# Side-chain swaps in an antibody against an MliC family protein

The target is an MliC family protein from Paludibaculum, possibly a single domain of it: MLLASTLASATDLVVTLPGSKLLSRKVVQYSCDASAVKIGLPAVPFDVEYINGSGNNLATVPILGGLLIFANVSSASGARYAAQQYIWWEAKGSATLYLDSPAQKDKSVCQPVTRK

The starting antibody Fv, numbered sequentially along each chain: VH: EVQLQQSGPELVQPGASVKISCKTSGYTFTNSNVHWVKQSHGKSLEWIGGIDPEDGKTSYKQSFKDKATLTVDKSSSTAYMELNSLTSEDSAVYYCATGLFDYWGQGTLVTVSA VL: DILLTQSPAILSVSPGERVSFSCRASQSVYKLLHWFQQRINGSPRLLIEYASRSASGIPSRFSGSGSGTDFTLTINSVESEDIADYYCQQIGSDERTFGSGTKLEIK

The two are predicted to dock like this:
Amino acid sequence: MLLASTLASATDLVVTLPGSKLLSRKVVQYSCDASAVKIGLPAVPFDVEYINGSGNNLATVPILGGLLIFANVSSASGARYAAQQYIWWEAKGSATLYLDSPAQKDKSVCQPVTRK
Amino acid sequence: EVQLQQSGPELVQPGASVKISCKTSGYTFTNSNVHWVKQSHGKSLEWIGGIDPEDGKTSYKQSFKDKATLTVDKSSSTAYMELNSLTSEDSAVYYCATGLFDYWGQGTLVTVSA
Amino acid sequence: DILLTQSPAILSVSPGERVSFSCRASQSVYKLLHWFQQRINGSPRLLIEYASRSASGIPSRFSGSGSGTDFTLTINSVESEDIADYYCQQIGSDERTFGSGTKLEIK
């Protein structure tokens, strides 16, 4: 064993927002259906962090071995977030990741992990 | 096994239209978009557009919006592309592919005679 | 539209050599980039999906790397059956743009 832990390089993103400084952060762990890996989600449960405040609503989702920052966009129902060609849609306690246009046909449905 | 079987070669006159078929099997047709790709002789691949088989919604490359029309027939699990007002610049091999481009048809040669 | 620029246009190598193909995108596509092989008279064949994941049935000598705008396909030890054109494709936008291609020739 060369190291007890591998140093993983992390890059901080720091954005200074004007106005109110209080941000709300909430982490939800999800487990997704069998389609998850096909469109870039992890095969095992993973965390999504929701960050809200100062006029911003963001979700961070692990995709293809990295972390994508999704920004909230308009939606007729639920909360809809976009990053690259991906849409993360949260409604009624579950979330769906969509990839591909025109109709978001390639998707994976994810449920929050509930602890006993 | 996933298969996309395209219709055979077409030799057509300028100004005519052609409709190419792409019959799919080995997966649930409505679970994946179908995309169409052009390849002129000795040239690169050019995306034409895609269609969602469930509701028929389409997306086209801007240069093909007035050239190509994509449709589907759910009962036969078949996608179609119609090319109108053909010119020699439309002579190419045309492919269909699944939504993540992991499966491709064998190609359909369209030759627009002078 | 996202433009993909492949270089070089032609690679000419001997069997057993290591070769690399370059693909550059005009704007970031994250890892939403695929590599295809097309042999003469054949359909495109998916080699690498999402920049670095090997497609089903693809020999281990093929690998991909990159993220954002710069992507590389590598053949670790070229074999004669690798004679083909190689294309990158981005799926990070509604228009699924392909690169101009690189022709691999075996001396």

All structures and outcomes here are computed predictions, not laboratory measurements.

## Trial 1: light R53→W

Problem: Light R53, in CDR-L2, lies against target V37 and hydrogen-bonds to its backbone. Can tryptophan take its place?

Solution: Predicted affinity is lower, so the starting design remains the template, the best design so far. The ring contacts target V37 and L64, but the hydrogen bond is gone, and added nonpolar contact apparently cannot repay it.

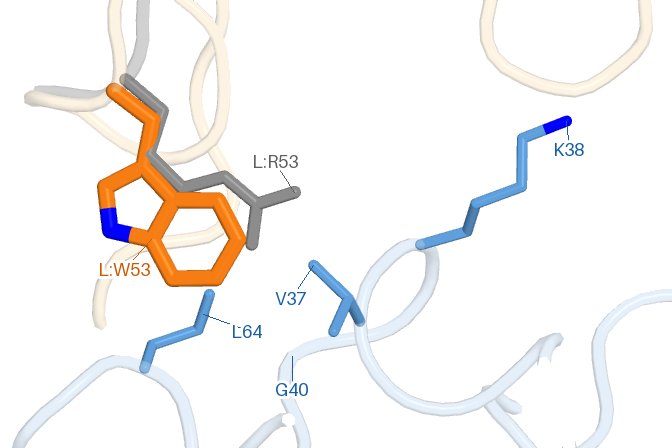
Light R53→W near target V37, K38 and L64, with the old side chain gray, the new one orange and target residues blue. Each close-up shows one of several predicted models, with close polar atoms joined by dashes; the description keeps to bonds found in a majority of the models.

## Trial 2: heavy T30→V, light K31→R, light R53→G

Problem: Heavy T30 bonds through its backbone to target K105, while light K31 and R53 bond to the backbones of target L64 and V37. What happens when all three change?

Solution: The calculation strongly disfavors the set, and the template stays. No reliable binding arrangement emerges. Glycine cannot reproduce the arginine's reach, but no single swap can be blamed.

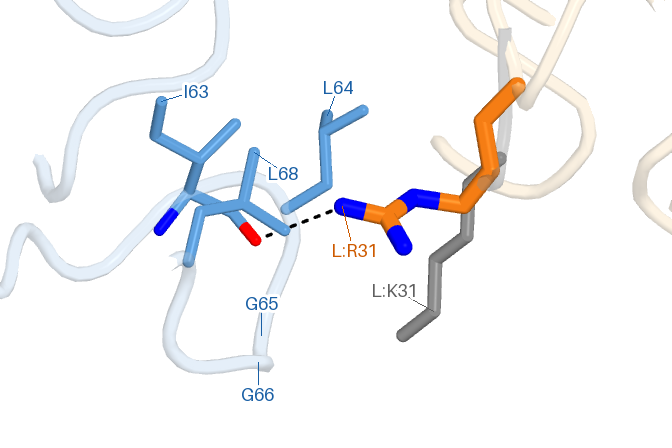
Light K31→R beside target I63, L64 and G66.

## Trial 3: heavy T30→D, N33→K, K57→F

Problem: Heavy T30 makes its backbone bond to target K105, heavy N33 hydrogen-bonds to target D100 and S101, and heavy K57 grazes target P102. How do these replacements fare?

Solution: They are predicted to be tolerated, without displacing the template. Heavy D30 keeps the bond, which needs no particular side chain. Heavy K33 only brushes the target and F57 has no lasting contact, suggesting that the old contacts contribute little here.

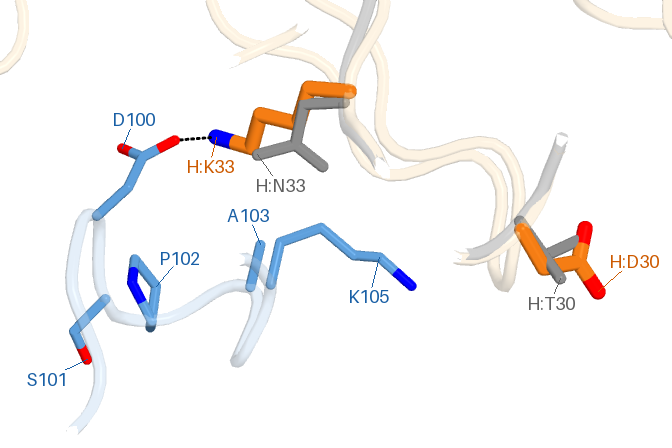
Heavy N33→K and T30→D by target D100, S101 and K105.

## Trial 4: light Y50→F, I91→L, R96→N

Problem: Light Y50 bonds to the backbone of target K38 and meets target L64 and L99. Light I91 skims target Q85 and L99, and light R96 forms a salt bridge with target D100 and a bond to S101. What do these swaps bring?

Solution: Predicted affinity is higher, and this becomes the template. Light F50 keeps only target L64, light L91 still skims target Q85, and light N96 makes no stable contact. With several polar bonds lost, the contacts do not explain the gain.

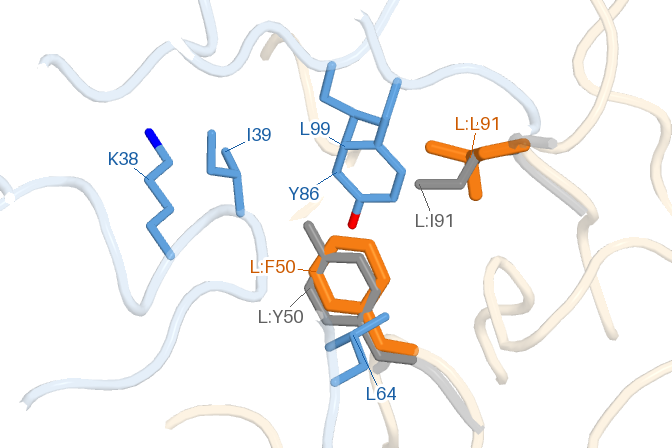
Light Y50→F and I91→L near target K38, L64 and L99.

## Trial 5: heavy S32→R

Problem: Heavy S32, in CDR-H1, just reaches target K105. What does a long, positive side chain do here?

Solution: The calculation shows little change, and the template stands. The arginine sits near the like charge of target K38, at no evident net cost.

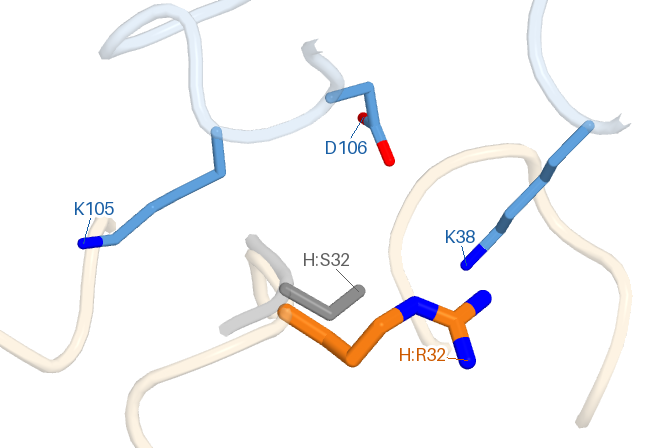
Heavy S32→R near target K38, K105 and D106.

## Trial 6: light L32→V, F50→V, R53→S

Problem: Light L32 rests on target Q85 and Y86, light F50 on target L64, and light R53 on target V37 and L64, with a bond to the V37 backbone. Can smaller residues serve?

Solution: The combination is predicted to be very damaging and is dropped. The model cannot place the antibody with confidence. Shortening three contact residues together probably removes too much of the light chain's binding surface.

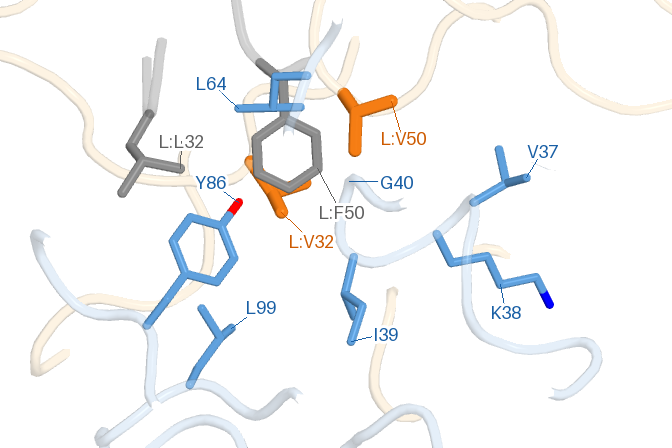
Light F50→V and L32→V facing target K38, L64 and Y86.

## Trial 7: light F50→Y

Problem: Light F50 contacts target L64. What does returning its hydroxyl do?

Solution: The swap is predicted to be advantageous and enters the template. Tyrosine regains the bond to the target K38 backbone and lies against K38, I39 and L64, although light Y30 loses some contacts. A ring with a polar tip seems to suit this mix of nonpolar side chains and exposed backbone. The gain in trial 4 therefore likely came from light L91, N96 or both.

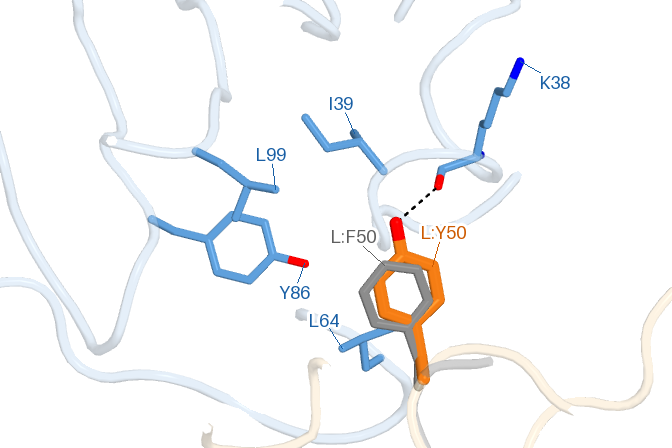
Light F50→Y among target K38, I39 and L64.

## Trial 8: heavy H35→Y

Problem: Heavy H35, in CDR-H1, sits against target A103 and hydrogen-bonds to its backbone. How does a larger ring fare?

Solution: It is computed to be unfavorable, so histidine stays. Tyrosine finds target P102 and bonds to D106, but both it and heavy W47 lose touch with target A103. The extra bulk may disturb how this target loop sits.

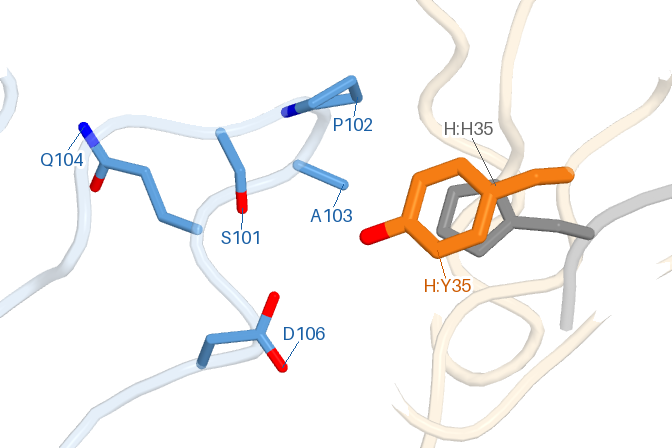
Heavy H35→Y beside target P102, A103 and D106.

## Trial 9: heavy N31→T, S59→L, D102→Y

Problem: Heavy N31 grazes target K105 and D106, heavy S59 grazes target P102 and A103, and heavy D102 forms a salt bridge with target K38. What follows from swapping all three?

Solution: The calculation favors the trio, making it the new template. Heavy T31 remains marginal, heavy L59 settles against target P102 and A103, and heavy Y102 lies along target K38. Heavy N33 and H35 also gain bonds to target P102 and Q104. Leucine plausibly suits the nonpolar proline and alanine, and a ring can cover lysine's carbon chain, but the credit cannot be divided.

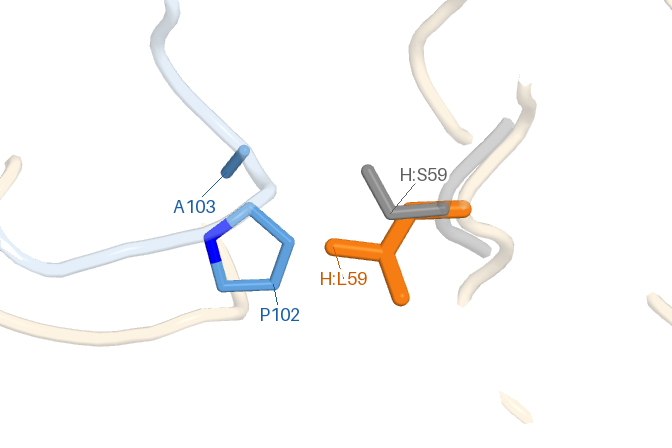
Heavy S59→L next to target P102 and A103.

## Trial 10: heavy T31→N, heavy D52→N, light K31→S

Problem: Heavy T31 brushes target K105 and D106, and heavy D52 forms a salt bridge with target K105. Light K31 lies against target L64 and bonds to its backbone. Can neutral polar residues fill these places?

Solution: Predicted affinity is much lower, and the template is kept. Heavy N31 is still peripheral, heavy N52 offers target K105 only a hydrogen bond, and light S31 leaves target L64. Losing both the charge pair and the lysine's reach is the likely cause.

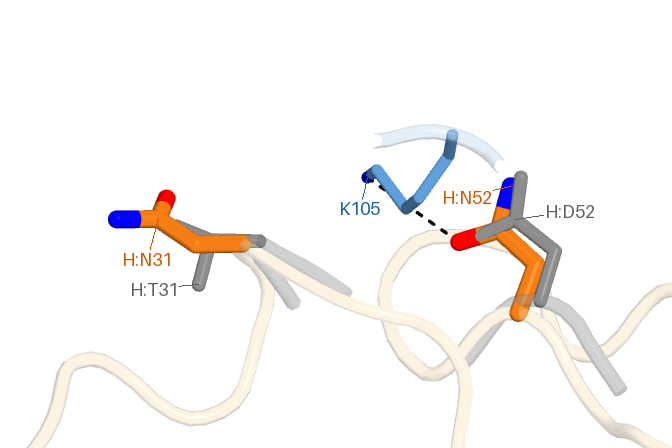
Heavy D52→N and T31→N around target K105.

## Trial 11: heavy S32→M

Problem: In the current template, heavy S32 hydrogen-bonds to target D106. What does methionine do here?

Solution: It is predicted to be harmful and is not kept. Methionine only skims target K38, K105 and D106. The lost bond may explain the contrast with arginine in trial 5, when the serine had no such bond to lose.

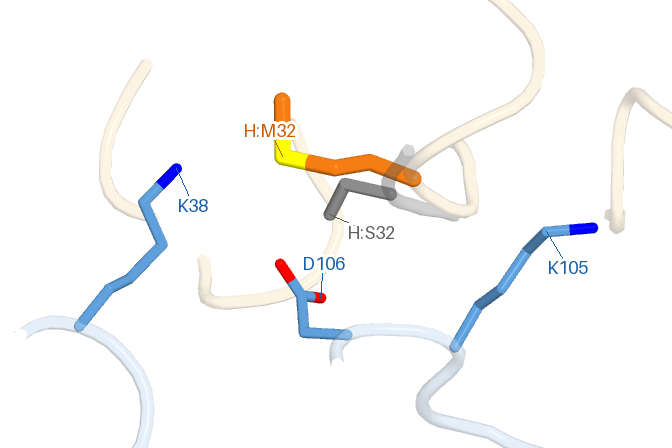
Heavy S32→M by target K38, K105 and D106.

## Trial 12: light V29→S, Y30→L, L91→I

Problem: Light Y30, in CDR-L1, rests on target L68, Q84 and Y86, while light V29 and L91 graze target Q85 and Q104, respectively. How does this set compare?

Solution: The calculation disfavors it heavily, leaving the template in place. Light S29 and L30 hold no lasting contact, and light K31 loses target L64; light I91 remains marginal. CDR-L1 seems to come away from the target, perhaps for want of the broad ring.

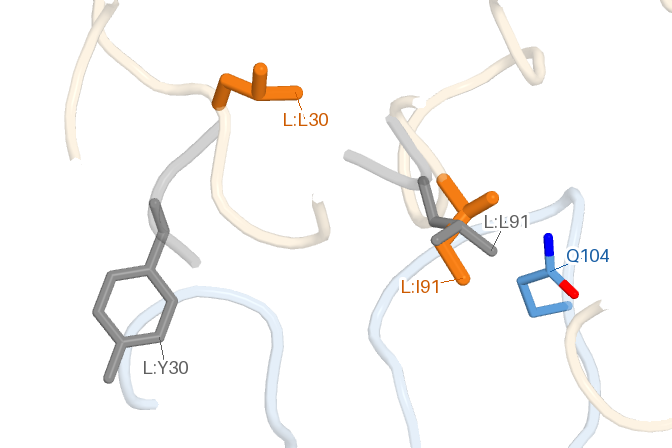
Light Y30→L and L91→I with target Q104, the old binder overlaid on the new pose.

## Trial 13: heavy N33→F

Problem: Heavy N33 now bonds to the backbone of target P102 and A103 and touches K105. Can a nonpolar ring stand in?

Solution: The swap is predicted to be harmless, but brings no gain and is not adopted. Phenylalanine spreads over target A103, Q104 and K105, which may offset the lost bonds.

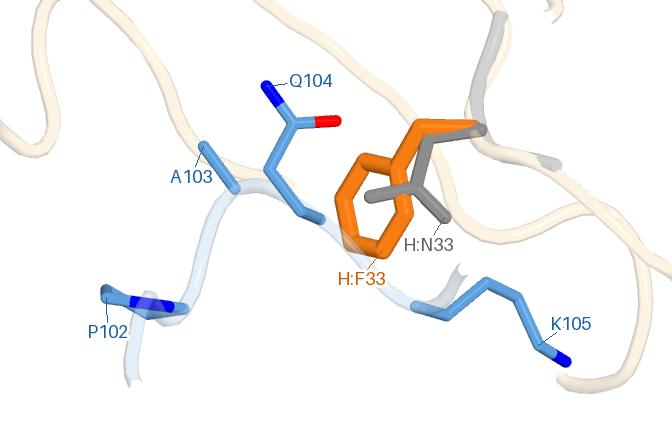
Heavy N33→F along target P102 to K105.

## Trial 14: heavy Y103→D

Problem: Heavy Y103, in CDR-H3, only brushes target K38. What does a negative charge do there?

Solution: Predicted affinity is about the same, as is expected of a peripheral position, and the template holds. The aspartate forms no stable contact with the lysine.

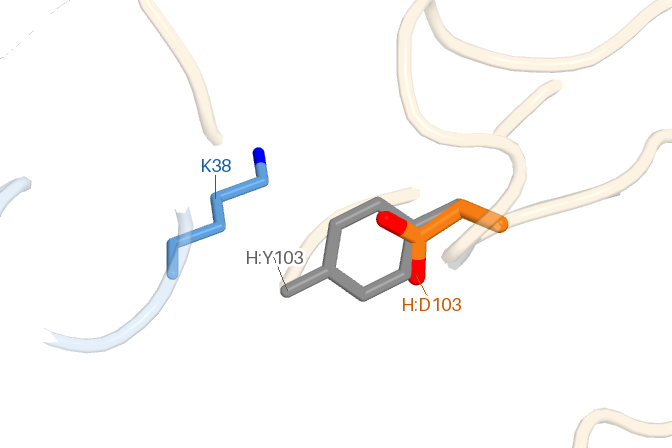
Heavy Y103→D near target K38.

## Trial 15: heavy T30→Q, light Y30→T, light S93→H

Problem: Heavy T30 bonds through its backbone to target K105, light Y30 covers target L68, Q84 and Y86, and light S93 skims target S101 and A103. What do these polar replacements do?

Solution: Together they are computed to be unfavorable and are discarded. Heavy Q30 keeps the backbone bond, and light H93 stays marginal. Light T30 meets target Q84 and bonds to Q85 but gives up L68 and Y86, and light K31 again loses target L64. This echoes trial 12 and points to the missing ring, though neither trial isolates it.

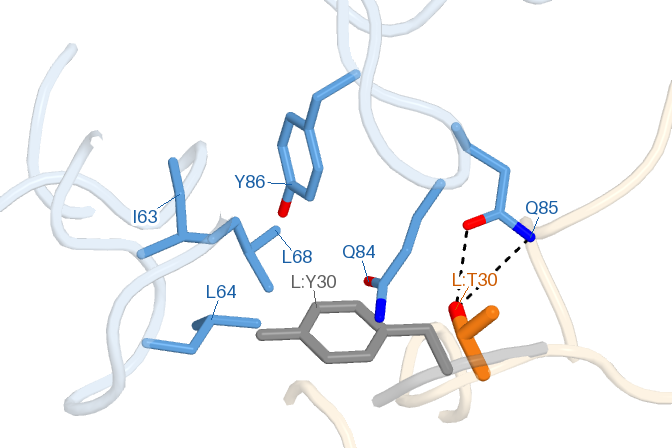
Light Y30→T near target L68, Q84, Q85 and Y86.

## Trial 16: heavy L100→I

Problem: Heavy L100, in CDR-H3, lies against target Q104 and D106. Does its isomer behave alike?

Solution: Predicted affinity is lower, so leucine stays. Isoleucine contacts target K38 instead, and the bonds from heavy H35 to target Q104 and light D94 to target S101 disappear. Branching nearer the backbone probably fits this target loop less well.

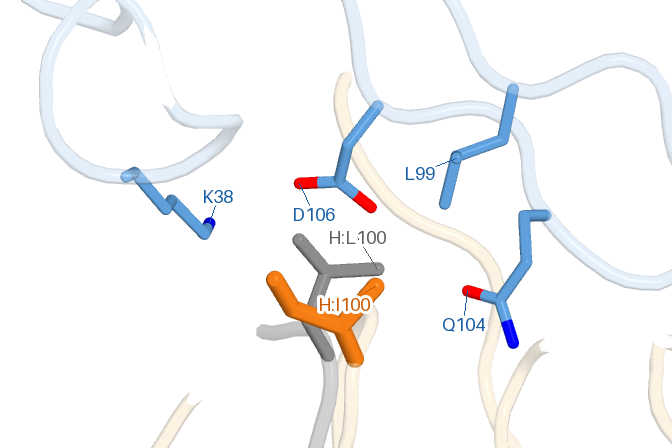
Heavy L100→I among target K38, Q104 and D106.

## The final design and what the target wants

The best design is the template from trial 9: VH: EVQLQQSGPELVQPGASVKISCKTSGYTFTTSNVHWVKQSHGKSLEWIGGIDPEDGKTLYKQSFKDKATLTVDKSSSTAYMELNSLTSEDSAVYYCATGLFYYWGQGTLVTVSA VL: DILLTQSPAILSVSPGERVSFSCRASQSVYKLLHWFQQRINGSPRLLIEYASRSASGIPSRFSGSGSGTDFTLTINSVESEDIADYYCQQLGSDENTFGSGTKLEIK

It carries heavy N31→T, S59→L and D102→Y, plus light I91→L and R96→N. Its predicted affinity is far higher than the start's, and its interface is modelled with confidence.

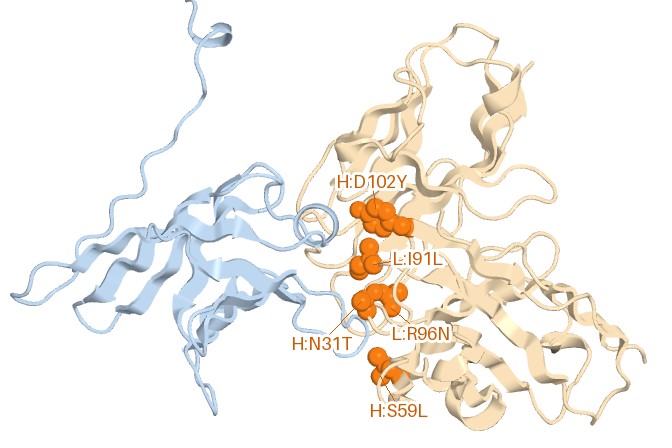
The final complex, target pale blue and binder pale orange, with side chains changed from the start as orange spheres.

Around the target loop from S101 to D106, the predictions favor heavy S32 and H35 as compact hydrogen-bonding residues and leucine at heavy 100. The best design also pairs acidic heavy D52 and E54 with target K105, sets nonpolar heavy L59 on target P102 and A103, and bonds light D94 and N96 to target S101 and Q104.

Around target V37, K38 and L64, they favor tyrosine at light 50 and long polar residues, light K31 and R53, that reach the target backbone. Light Y30 and L32 supply bulk against target Y86, though they were changed only in combinations.

Heavy 33 and 103 appear more forgiving. The calculations advise against shrinking the light chain's contact residues, enlarging heavy H35, altering the branching of heavy L100, or giving up the bonds made by heavy S32 and light Y50 and R53.